Researcher: The target is a death-on-curing family toxin from a type II toxin-antitoxin system of Apilactobacillus.

Target sequence: MNYSDASTLLFISGNKNDILTDFQQIIKNTVLEDNPSYKNSEISTEVVIIDDDTSLIDAKIELLLNEKPIHFFDIWLSDYIKLNSLDLIKLNKDAERFMFSESYNNGLKDSDGLDAIVVGVDNSFYEMDVCPTVIDKAVYFWYKIAQKQLFHNGNKRTALLSALILLNVNGYNFKGYNYQNLDDDGVKELYNISLKIANHEMNQEELKKYVLGNLTIDFKHQDDIITHITERIKNEEDDNNE

Starting minibinder: MSFLNKPPSELTPEEREEAFEFLKKHKKKEITVSDLDADLEDDDDSSILSLFNFSERYARRRRRR

Co-folded model of the target and the binder:
């Protein structure tokens, strides 16, 4: 099989095969969004290399159109950018003003519940991560927060925004919604998902399928995030040498 | 060194190798959403939600430096 020497380099969060499986779906979504005419063709992806000792990459994913390879992606796996309890408290402050004109009232109600969720996102049982991918982690935050009263107000909005911001800072987008515009119909649609979660009308597995089916990659956005993170690491190294 | 001035999509194969060895050697510390926001903040009133415009904020911050 012949590939172009020109490939797309991507940094994705996670060191597990689960993230590569999720990422194959996201690549397909992205390719279809960029090339609507491909909807009449068979689009598939294949993981070609995982952890090649003679390679500097962690994985390579081949993109096929009608069983013919047309491109590949060189994948570097990294740790994800995290949400902690402080981030969620700050996000609730913004979320209270999101979609509705309301007076903010005291924010955090259940600090132990919030801390348990934040710790729980990285838990494992029998050496199996509860949330093995960043997509699973975003879904976990959305699902758990929407069902609880961690905050005096804005719990469903905080749940939604926690998932979207976590995915976004880790290099994923929901298809072109304007998340800063409170009147955006796409954002209102996503708030209705939080209502379904709170009413026990959608389970966590269904939420993951919904999220995964609506994620794409903005390659420029991903480049800017990774460039910034690389600069941050270099600056920290220089500070430690002083 | 040369790889720190380019986005990953613009790296040559040799620069990719240098970038990978640099990142592998310097294990990442935990980075939070608030760390990103603080890195890009011009003023104290920024919202975490403005991170949805990360590329725009990042470009503006780089022009100031």
């Amino acid at each position: 099989m012949n590939y172009s020497d020109a490939s797309t380099l991507l940094f994705i969060s996670g060191n597990k095969n689960d993230i590569l499986t999720d990422f194959q779906q996201i690549i397909k979504n992205t390719v279809l969004e960029d090339n609507p005419s491909y909807k009449n063709s068979e689009i598939s992806t294949e993981v070609v290399i995982i952890d090649d000792d003679t390679s500097l990459i962690d994985a390579k994913i081949e993109l096929l159109l009608n069983e013919k390879p047309i491109h590949f992606f060189d994948i570097w796996l990294s740790d994800y950018i995290k949400l902690n309890s402080l981030d969620l408290i700050k996000l609730n402050k913004d979320a209270e003003r999101f979609m509705f004109s309301e007076s903010y009232n005291n924010g955090l109600k259940d600090s132990d519940g919030l801390d348990a969720i934040v710790v729980g996102v990285d838990n494992s049982f029998y050496e199996m991560d509860v949330c093995p991918t960043v997509i699973d982690k975003a879904v976990y935050f959305w699902y758990k927060i929407a069902q609880k009263q961690l905050f005096h107000n804005g719990n469903k909005r905080t749940a939604l925004l926690s998932a979207l911001i976590l995915l976004n800072v880790n290099g994923y987008n929901f298809k072109g919604y304007n998340y800063q515009n409170l009147d955006d119909d796409g954002v209102k649609e996503l708030y209705n998902i939080s209502l379904k979660i709170a009413n026990h009308e959608m389970n966590q597995e269904e939420l993951k399928k919904y999220v995964l089916g609506n994620l794409t990659i903005d390659f420029k956005h991903q480049d800017d995030i990774i460039t910034h993170i690389t600069e941050r690491i270099k600056n920290e190294e220089d500070d430690n040498n002083e | 060194m040369s790889f720190l001035n380019k986005p990953p999509s613009e790296l040559t194969p040799e620069e990719r190798e240098e970038a990978f060895e640099f990142l592998k050697k310097h294990k990442k510390k935990e980075i939070t959403v608030s760390d990103l926001d603080a890195d890009l903040e011009d003023d104290d009133d920024s919202s975490i939600l403005s991170l949805f415009n990360f590329s725009e904020r990042y470009a503006r911050r780089r022009r100031r430096r």

Modeller: Every structure and binding outcome here is a computed estimate, and none has been measured.

Researcher: Round one swaps binder S9→H, V33→E and S47→A. The serines hydrogen-bond to target D223 and D94 respectively, while V33 pairs backbones with target K82 and rests against L83. Would this make a poorer binder?

Modeller: Yes, a far poorer one by prediction, so the starting design remains the template. No reliable pose emerges. Losing serine hydrogen bonds or putting a charge beside target L83 could each be responsible.

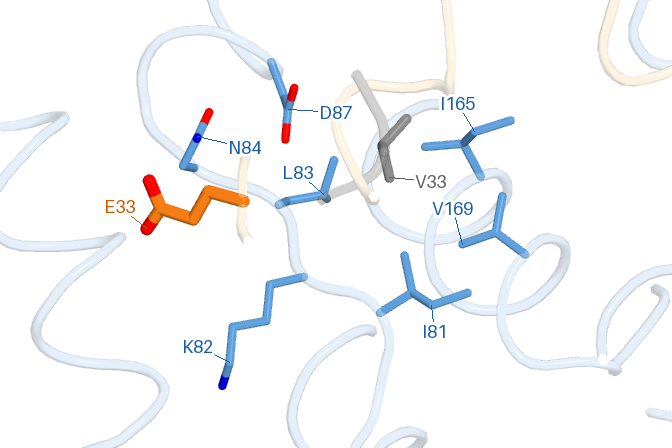
Binder V33→E, overlaid on the earlier pose near target K82, L83 and D87, with the old side chain gray, the new one orange and target residues blue. Each close-up shows one of several predicted models, with close polar atoms joined by dashes; the description keeps to bonds found in a majority of the models.

Researcher: Do binder E17→S and S50→V undermine the template? E17, in helix 1, lies against target L56, and S50, in helix 3, grazes target Q180.

Modeller: No, the variant is predicted to keep pace, and the template stays. Both new side chains only brush those same partners, suggesting that neither position carries much load.

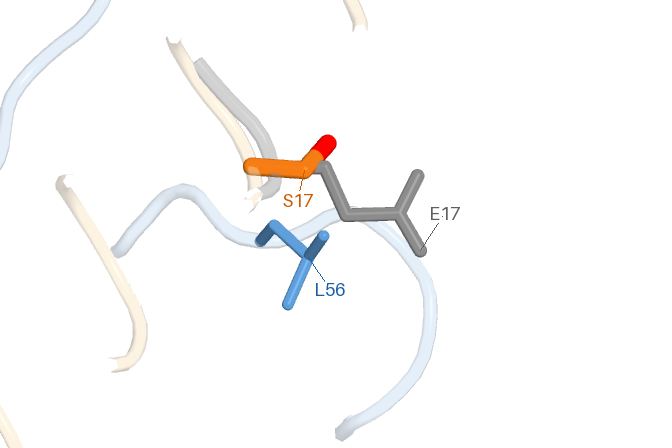
Binder E17→S beside target L56.

Researcher: Binder F20 covers target L56 and W76, and binder L49 meets target L91, D94 and L161. Do F20→I and L49→M impair binding?

Modeller: No, predicted binding is intact, though neither swap is kept. I20 adds target L9, while M49 trades target L91 for F98. Both remain hydrophobic, which probably suffices for these largely nonpolar patches.

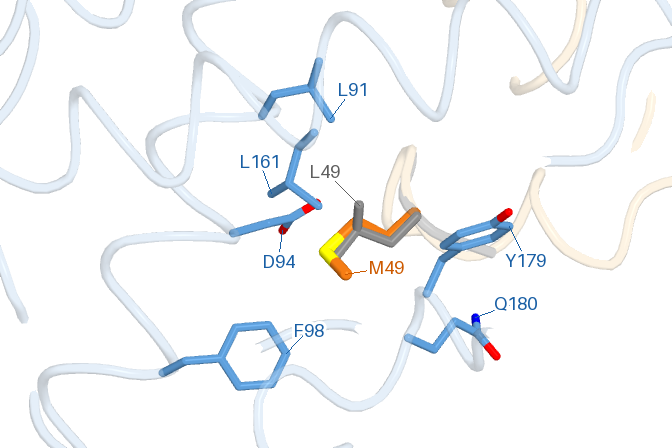
Binder L49→M among target L91, D94, F98 and L161.

Researcher: How does binder L40→Y with I48→V rank? L40, in helix 2, skims target H228. I48, in helix 3, contacts target K90 and L91, and its backbone bonds to D94.

Modeller: Below the template in predicted binding, so both are dropped. Y40 leans on target H228, and V48 keeps the old partners and adds I165. Binder I31 loses target R232, but the contacts don't clearly explain the decline.

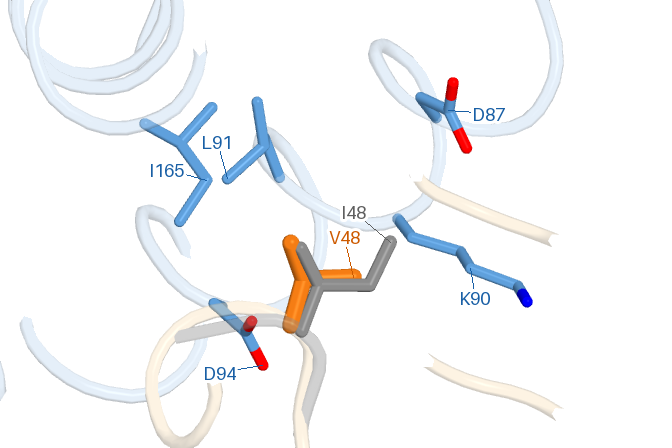
Binder I48→V near target K90, L91, D94 and I165.

Researcher: Are binder F20→L, F22→I and E30→I harmful or helpful? F20 sits on target L56 and W76, F22 on target T230, I233 and K234, and loop residue E30 on target K82.

Modeller: Neither, by prediction, so the template stands. The new residues keep those partners except K234. Helix 1 apparently needs no aromatic ring at either position.

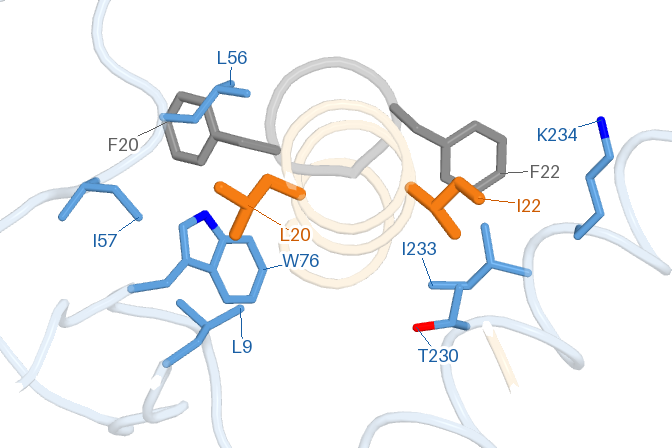
Binder F20→L and F22→I with target L56, W76, T230 and I233.

Researcher: Classify binder F20→Y with K28→L. F20 still has target L56 and W76, and loop residue K28 touches target I233.

Modeller: Neutral for predicted affinity, and not adopted. Y20 adds target I57, while L28 makes only glancing contacts. Binder D35 loses its salt bridge to target R232 without evident cost. Position 20 seems to accept varied bulky side chains.

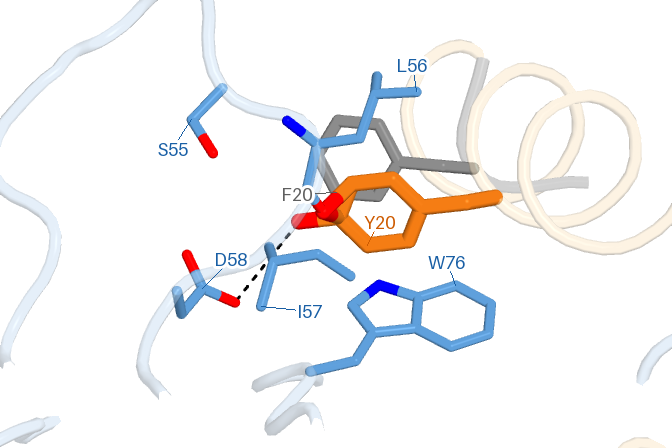
Binder F20→Y beside target L56, I57 and W76.

Researcher: Suppose the binder has P7→S and N53→F. P7, in the opening loop, touches target D223, and N53, in helix 3, hydrogen-bonds to target Q180. Is it poorer?

Modeller: No, it is modelled as about equal, and the template is unchanged. S7 has no lasting contact, while F53 lies against target Y179 and Q180. That packing may compensate for the lost hydrogen bond.

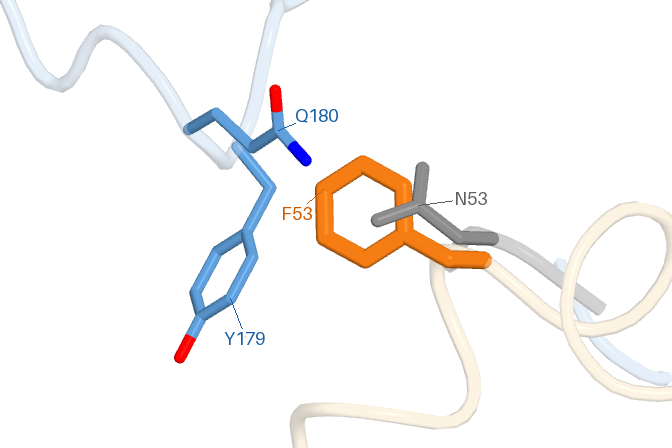
Binder N53→F with target Y179 and Q180.

Researcher: Do binder F22→Y, F54→W and R61→Y undermine the template? F22 contacts target T230, I233 and K234. In helix 3, F54 meets target H221, D224, I225 and H228, while R61 has no regular partner.

Modeller: No, they are predicted to build on it, and all three enter the template. W54 keeps the same partners, Y22 retains only I233, and Y61 stays unengaged. Binder S55 gains a hydrogen bond to target H221. The larger tryptophan may cover that target helix more fully, but its contribution isn't isolated.

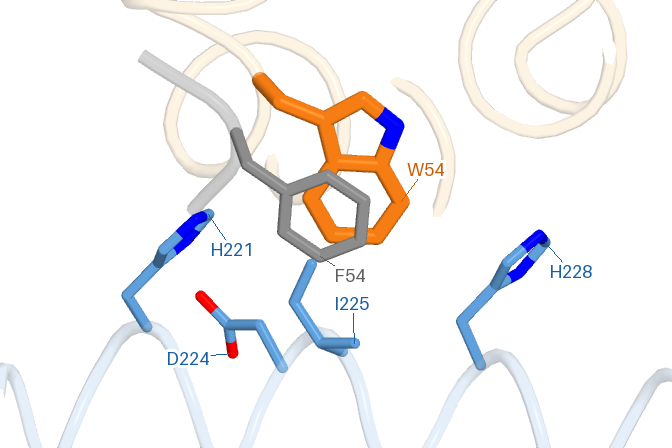
Binder F54→W against target H221, D224, I225 and H228.

Researcher: Do binder E21→R, F52→Y and E56→F impair binding? E21 brushes target L56, and E56 makes no stable contact. F52, in helix 3, nestles among target L164, I165, N168 and Y179.

Modeller: Yes, predicted binding is impaired, so they are set aside. R21 settles on target L56, F56 finds no partner, and Y52 keeps its neighbours while adding a backbone hydrogen bond to N168. A hydroxyl may suit this mostly nonpolar pocket poorly, though binder S9 and S34 also lose hydrogen bonds.

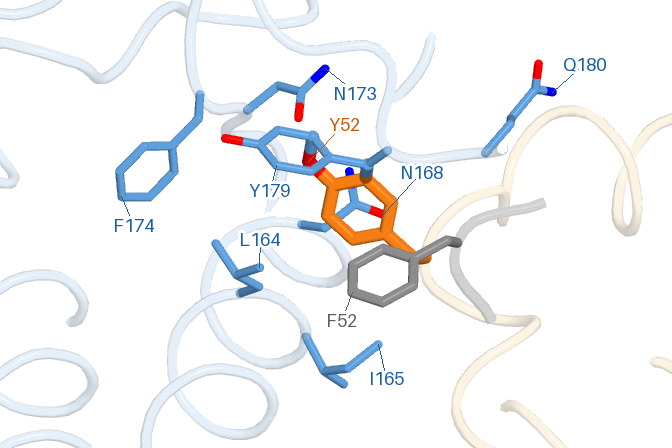
Binder F52→Y among target L164, I165, N168 and Y179.

Researcher: Where does binder L23→D with V33→L rank? L23, in helix 1, contacts target W76 and T230. V33, in helix 2, pairs with target K82 and touches L83, D87 and V169.

Modeller: Far below the template in the predictions, and it is discarded. D23 loses both partners and merely grazes target L77, while L33 keeps its contacts and adds I165. I suspect the charge replacing a hydrophobic contact, although leucine could also crowd position 33.

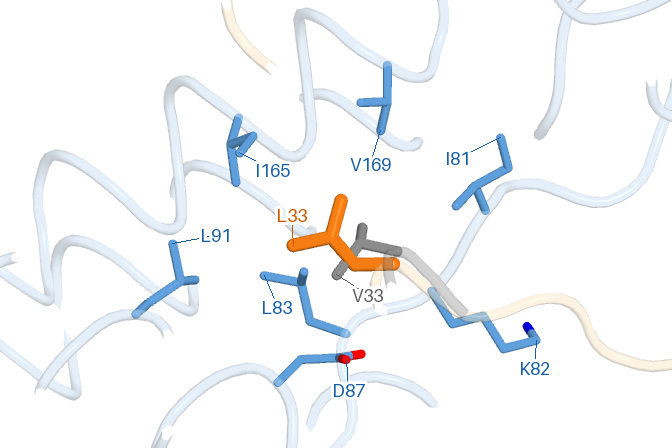
Binder V33→L near target K82, L83, D87, I165 and V169.

Researcher: Are binder L36→F and D39→L, both in helix 2, harmful or helpful? L36 touches target I81 and V169. D39 hydrogen-bonds to target H228 and forms a salt bridge with R232.

Modeller: Harmful, as modelled, so neither is kept. F36 additionally reaches target I225 and H228. L39 still touches H228 and R232 but cannot make the polar bonds, which extra packing probably fails to replace.

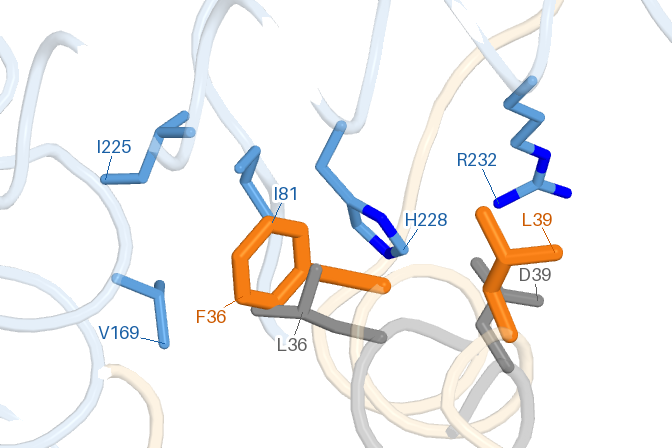
Binder L36→F and D39→L with target I81, V169, H228 and R232.

Researcher: How would you classify the binder loop swaps L4→I and K27→R? L4 contacts target T230 and K234, while K27 holds nothing consistently.

Modeller: Affinity-enhancing by prediction, and both join the template. I4 keeps only K234. R27 hydrogen-bonds to target S78 and the D79 backbone and lies against I233, while binder K24 gains a salt bridge to target D58. Arginine's broad, hydrogen-donating tip plausibly anchors the loop, though the swaps aren't separated.

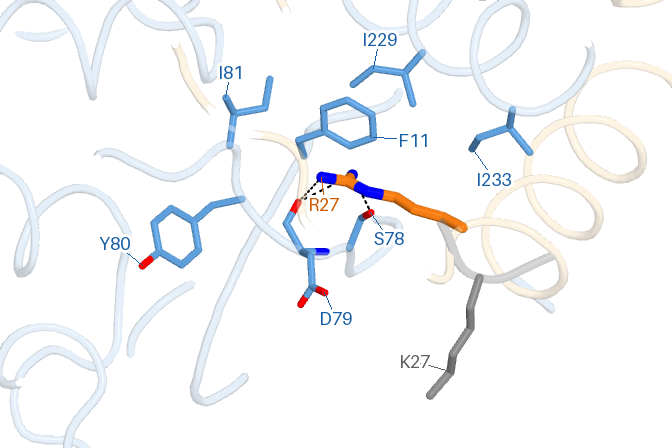
Binder K27→R near target S78, D79 and I233.

Researcher: Suppose we take binder I31→F, I48→L and Y58→R. Loop residue I31 touches target I81 and I229 and pairs backbones with K82. I48 meets target D87, K90, L91 and D94, and Y58 rests on target D224 and H228. Is the binder poorer?

Modeller: Yes, it is predicted to be poorer, and the template holds. L48 keeps its contacts, and R58 bonds to target H228 and E231. F31 leaves target I81 for R232 and I233, and binder R27 loses its hydrogen bonds. The ring may be displacing that loop.

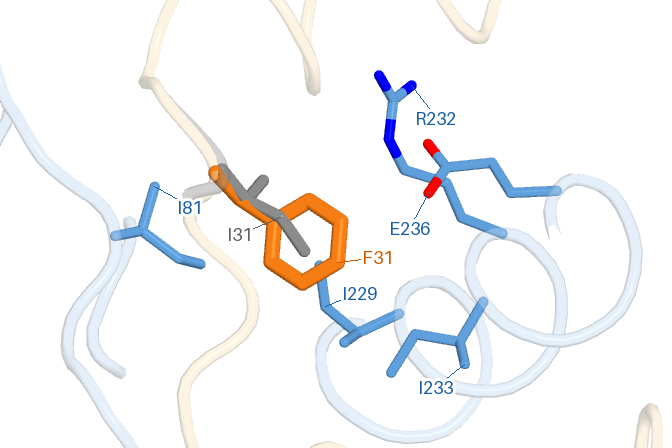
Binder I31→F among target I81, I229, R232 and I233.

Researcher: Does I31→F undermine the template when combined with binder I4→F and R57→Y? I31 has the same partners as before, I4 touches target K234, and R57 has no persistent contact.

Modeller: Yes, severely in the predictions, so none is adopted. F4 adds target T230 and Y57 bonds to target H228. Yet F31 again leaves target I81, and binder R27 and K24 lose their polar links, as in the previous round. That repetition implicates F31 without proving it.

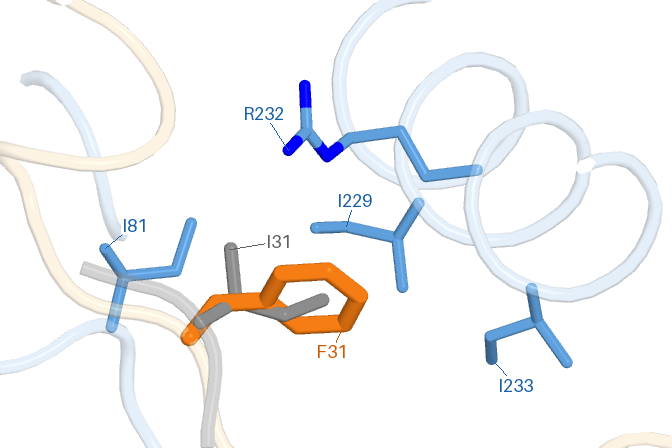
Binder I31→F with target I81, I229, R232 and I233.

Researcher: Do binder A19→Q and I48→L impair binding? A19, in helix 1, has no settled contact, and I48 still meets target D87, K90, L91 and D94.

Modeller: No, predicted binding improves, and the template takes both. Q19 lightly touches target I226 and T230, L48 keeps the same partners, and binder S47 gains a hydrogen bond to target R97. These modest changes don't clearly explain the gain, but they suggest L48 was not the problem in round thirteen.

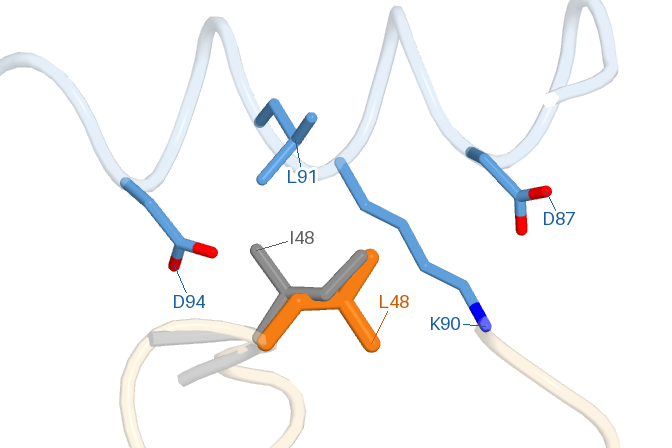
Binder I48→L beside target D87, K90, L91 and D94.

Researcher: How does binder Y22→P, L36→V and D39→G rank? Y22 contacts target T230 and I233 and hydrogen-bonds to E237. L36 touches target I81 and V169, and D39 bonds to target H228 and R232.

Modeller: Far below the template by prediction, so all are dropped. P22 touches only target K234, V36 exchanges V169 for I225, and G39 loses the polar bonds. Proline and glycine also tend to destabilize helices, so shape and contacts may both suffer.

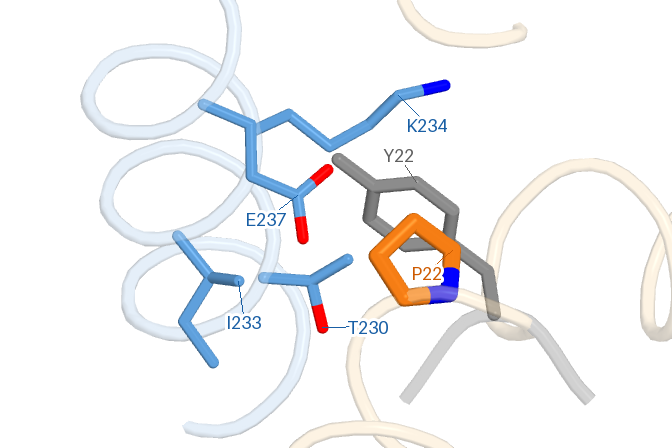
Binder Y22→P near target T230, I233, K234 and E237.

Researcher: Are binder P8→N and L49→W harmful or helpful? Loop residue P8 rests against target D223 and I226, and L49 against target D94 and L161.

Modeller: Harmful in the model, leaving the template as it is. N8 bonds to target D223 and T227 but loses I226, and binder residues 5 to 7 lose contacts. W49 reaches target F98 and L182. Proline may have held the loop in shape, or tryptophan may be too bulky where methionine is tolerated.

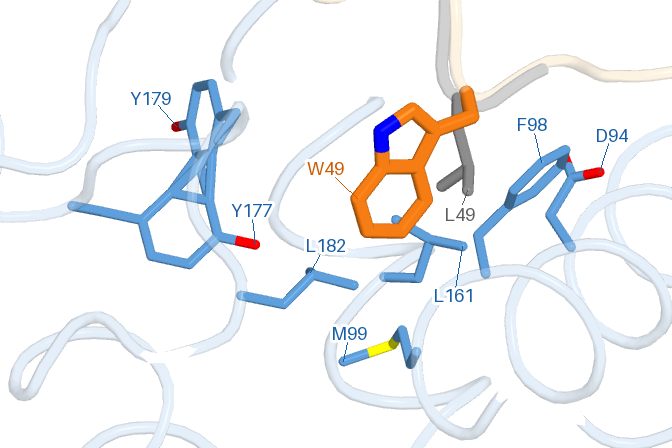
Binder L49→W among target D94, F98, L161 and L182.

Researcher: Which design is best overall?

Modeller: The round fifteen template, carrying L4→I, A19→Q, F22→Y, K27→R, I48→L, F54→W and R61→Y. It is predicted to bind far better than the start, with a confidently modelled interface.

Final sequence: MSFINKPPSELTPEEREEQFEYLKKHRKKEITVSDLDADLEDDDDSSLLSLFNWSERYARYRRRR

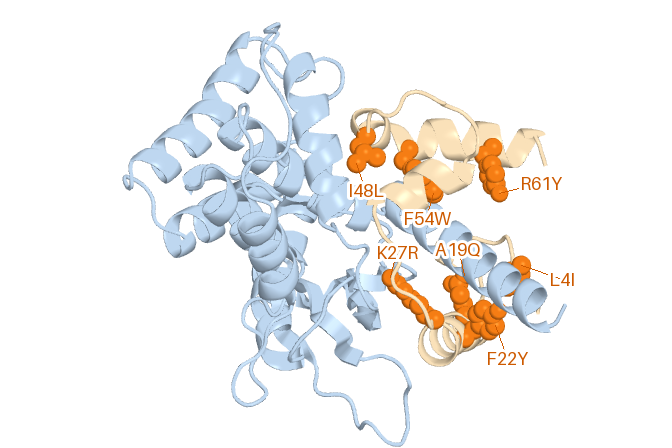
The whole final complex, with the target pale blue, the binder pale orange and side chains that differ from the start as orange spheres.

Researcher: What does this target want from a binder?

Modeller: The predictions favor a hydrophobic face on binder helix 3: leucine at 48 by target L91, leucine or methionine at 49 by target L161, phenylalanine at 52 by target L164 and I165, and tryptophan at 54 against target I225 and H228. Binder L23, I31, V33 and L36 supply further aliphatic contacts, with 31 and 33 pairing backbones with target K82.

They also favor polar anchors: binder R27 to the backbone around target D79, binder D39 to target H228 and R232, and binder S9 and S47 to target D223 and D94 respectively. Binder position 20 accepts varied hydrophobic residues.

They disfavor acids at binder 23 or 33, a ring at 31, nonpolar replacements for D39, and proline or glycine at helical contacts. Every round combines swaps, so these preferences are inferences, and added contacts alone don't ensure better predicted binding.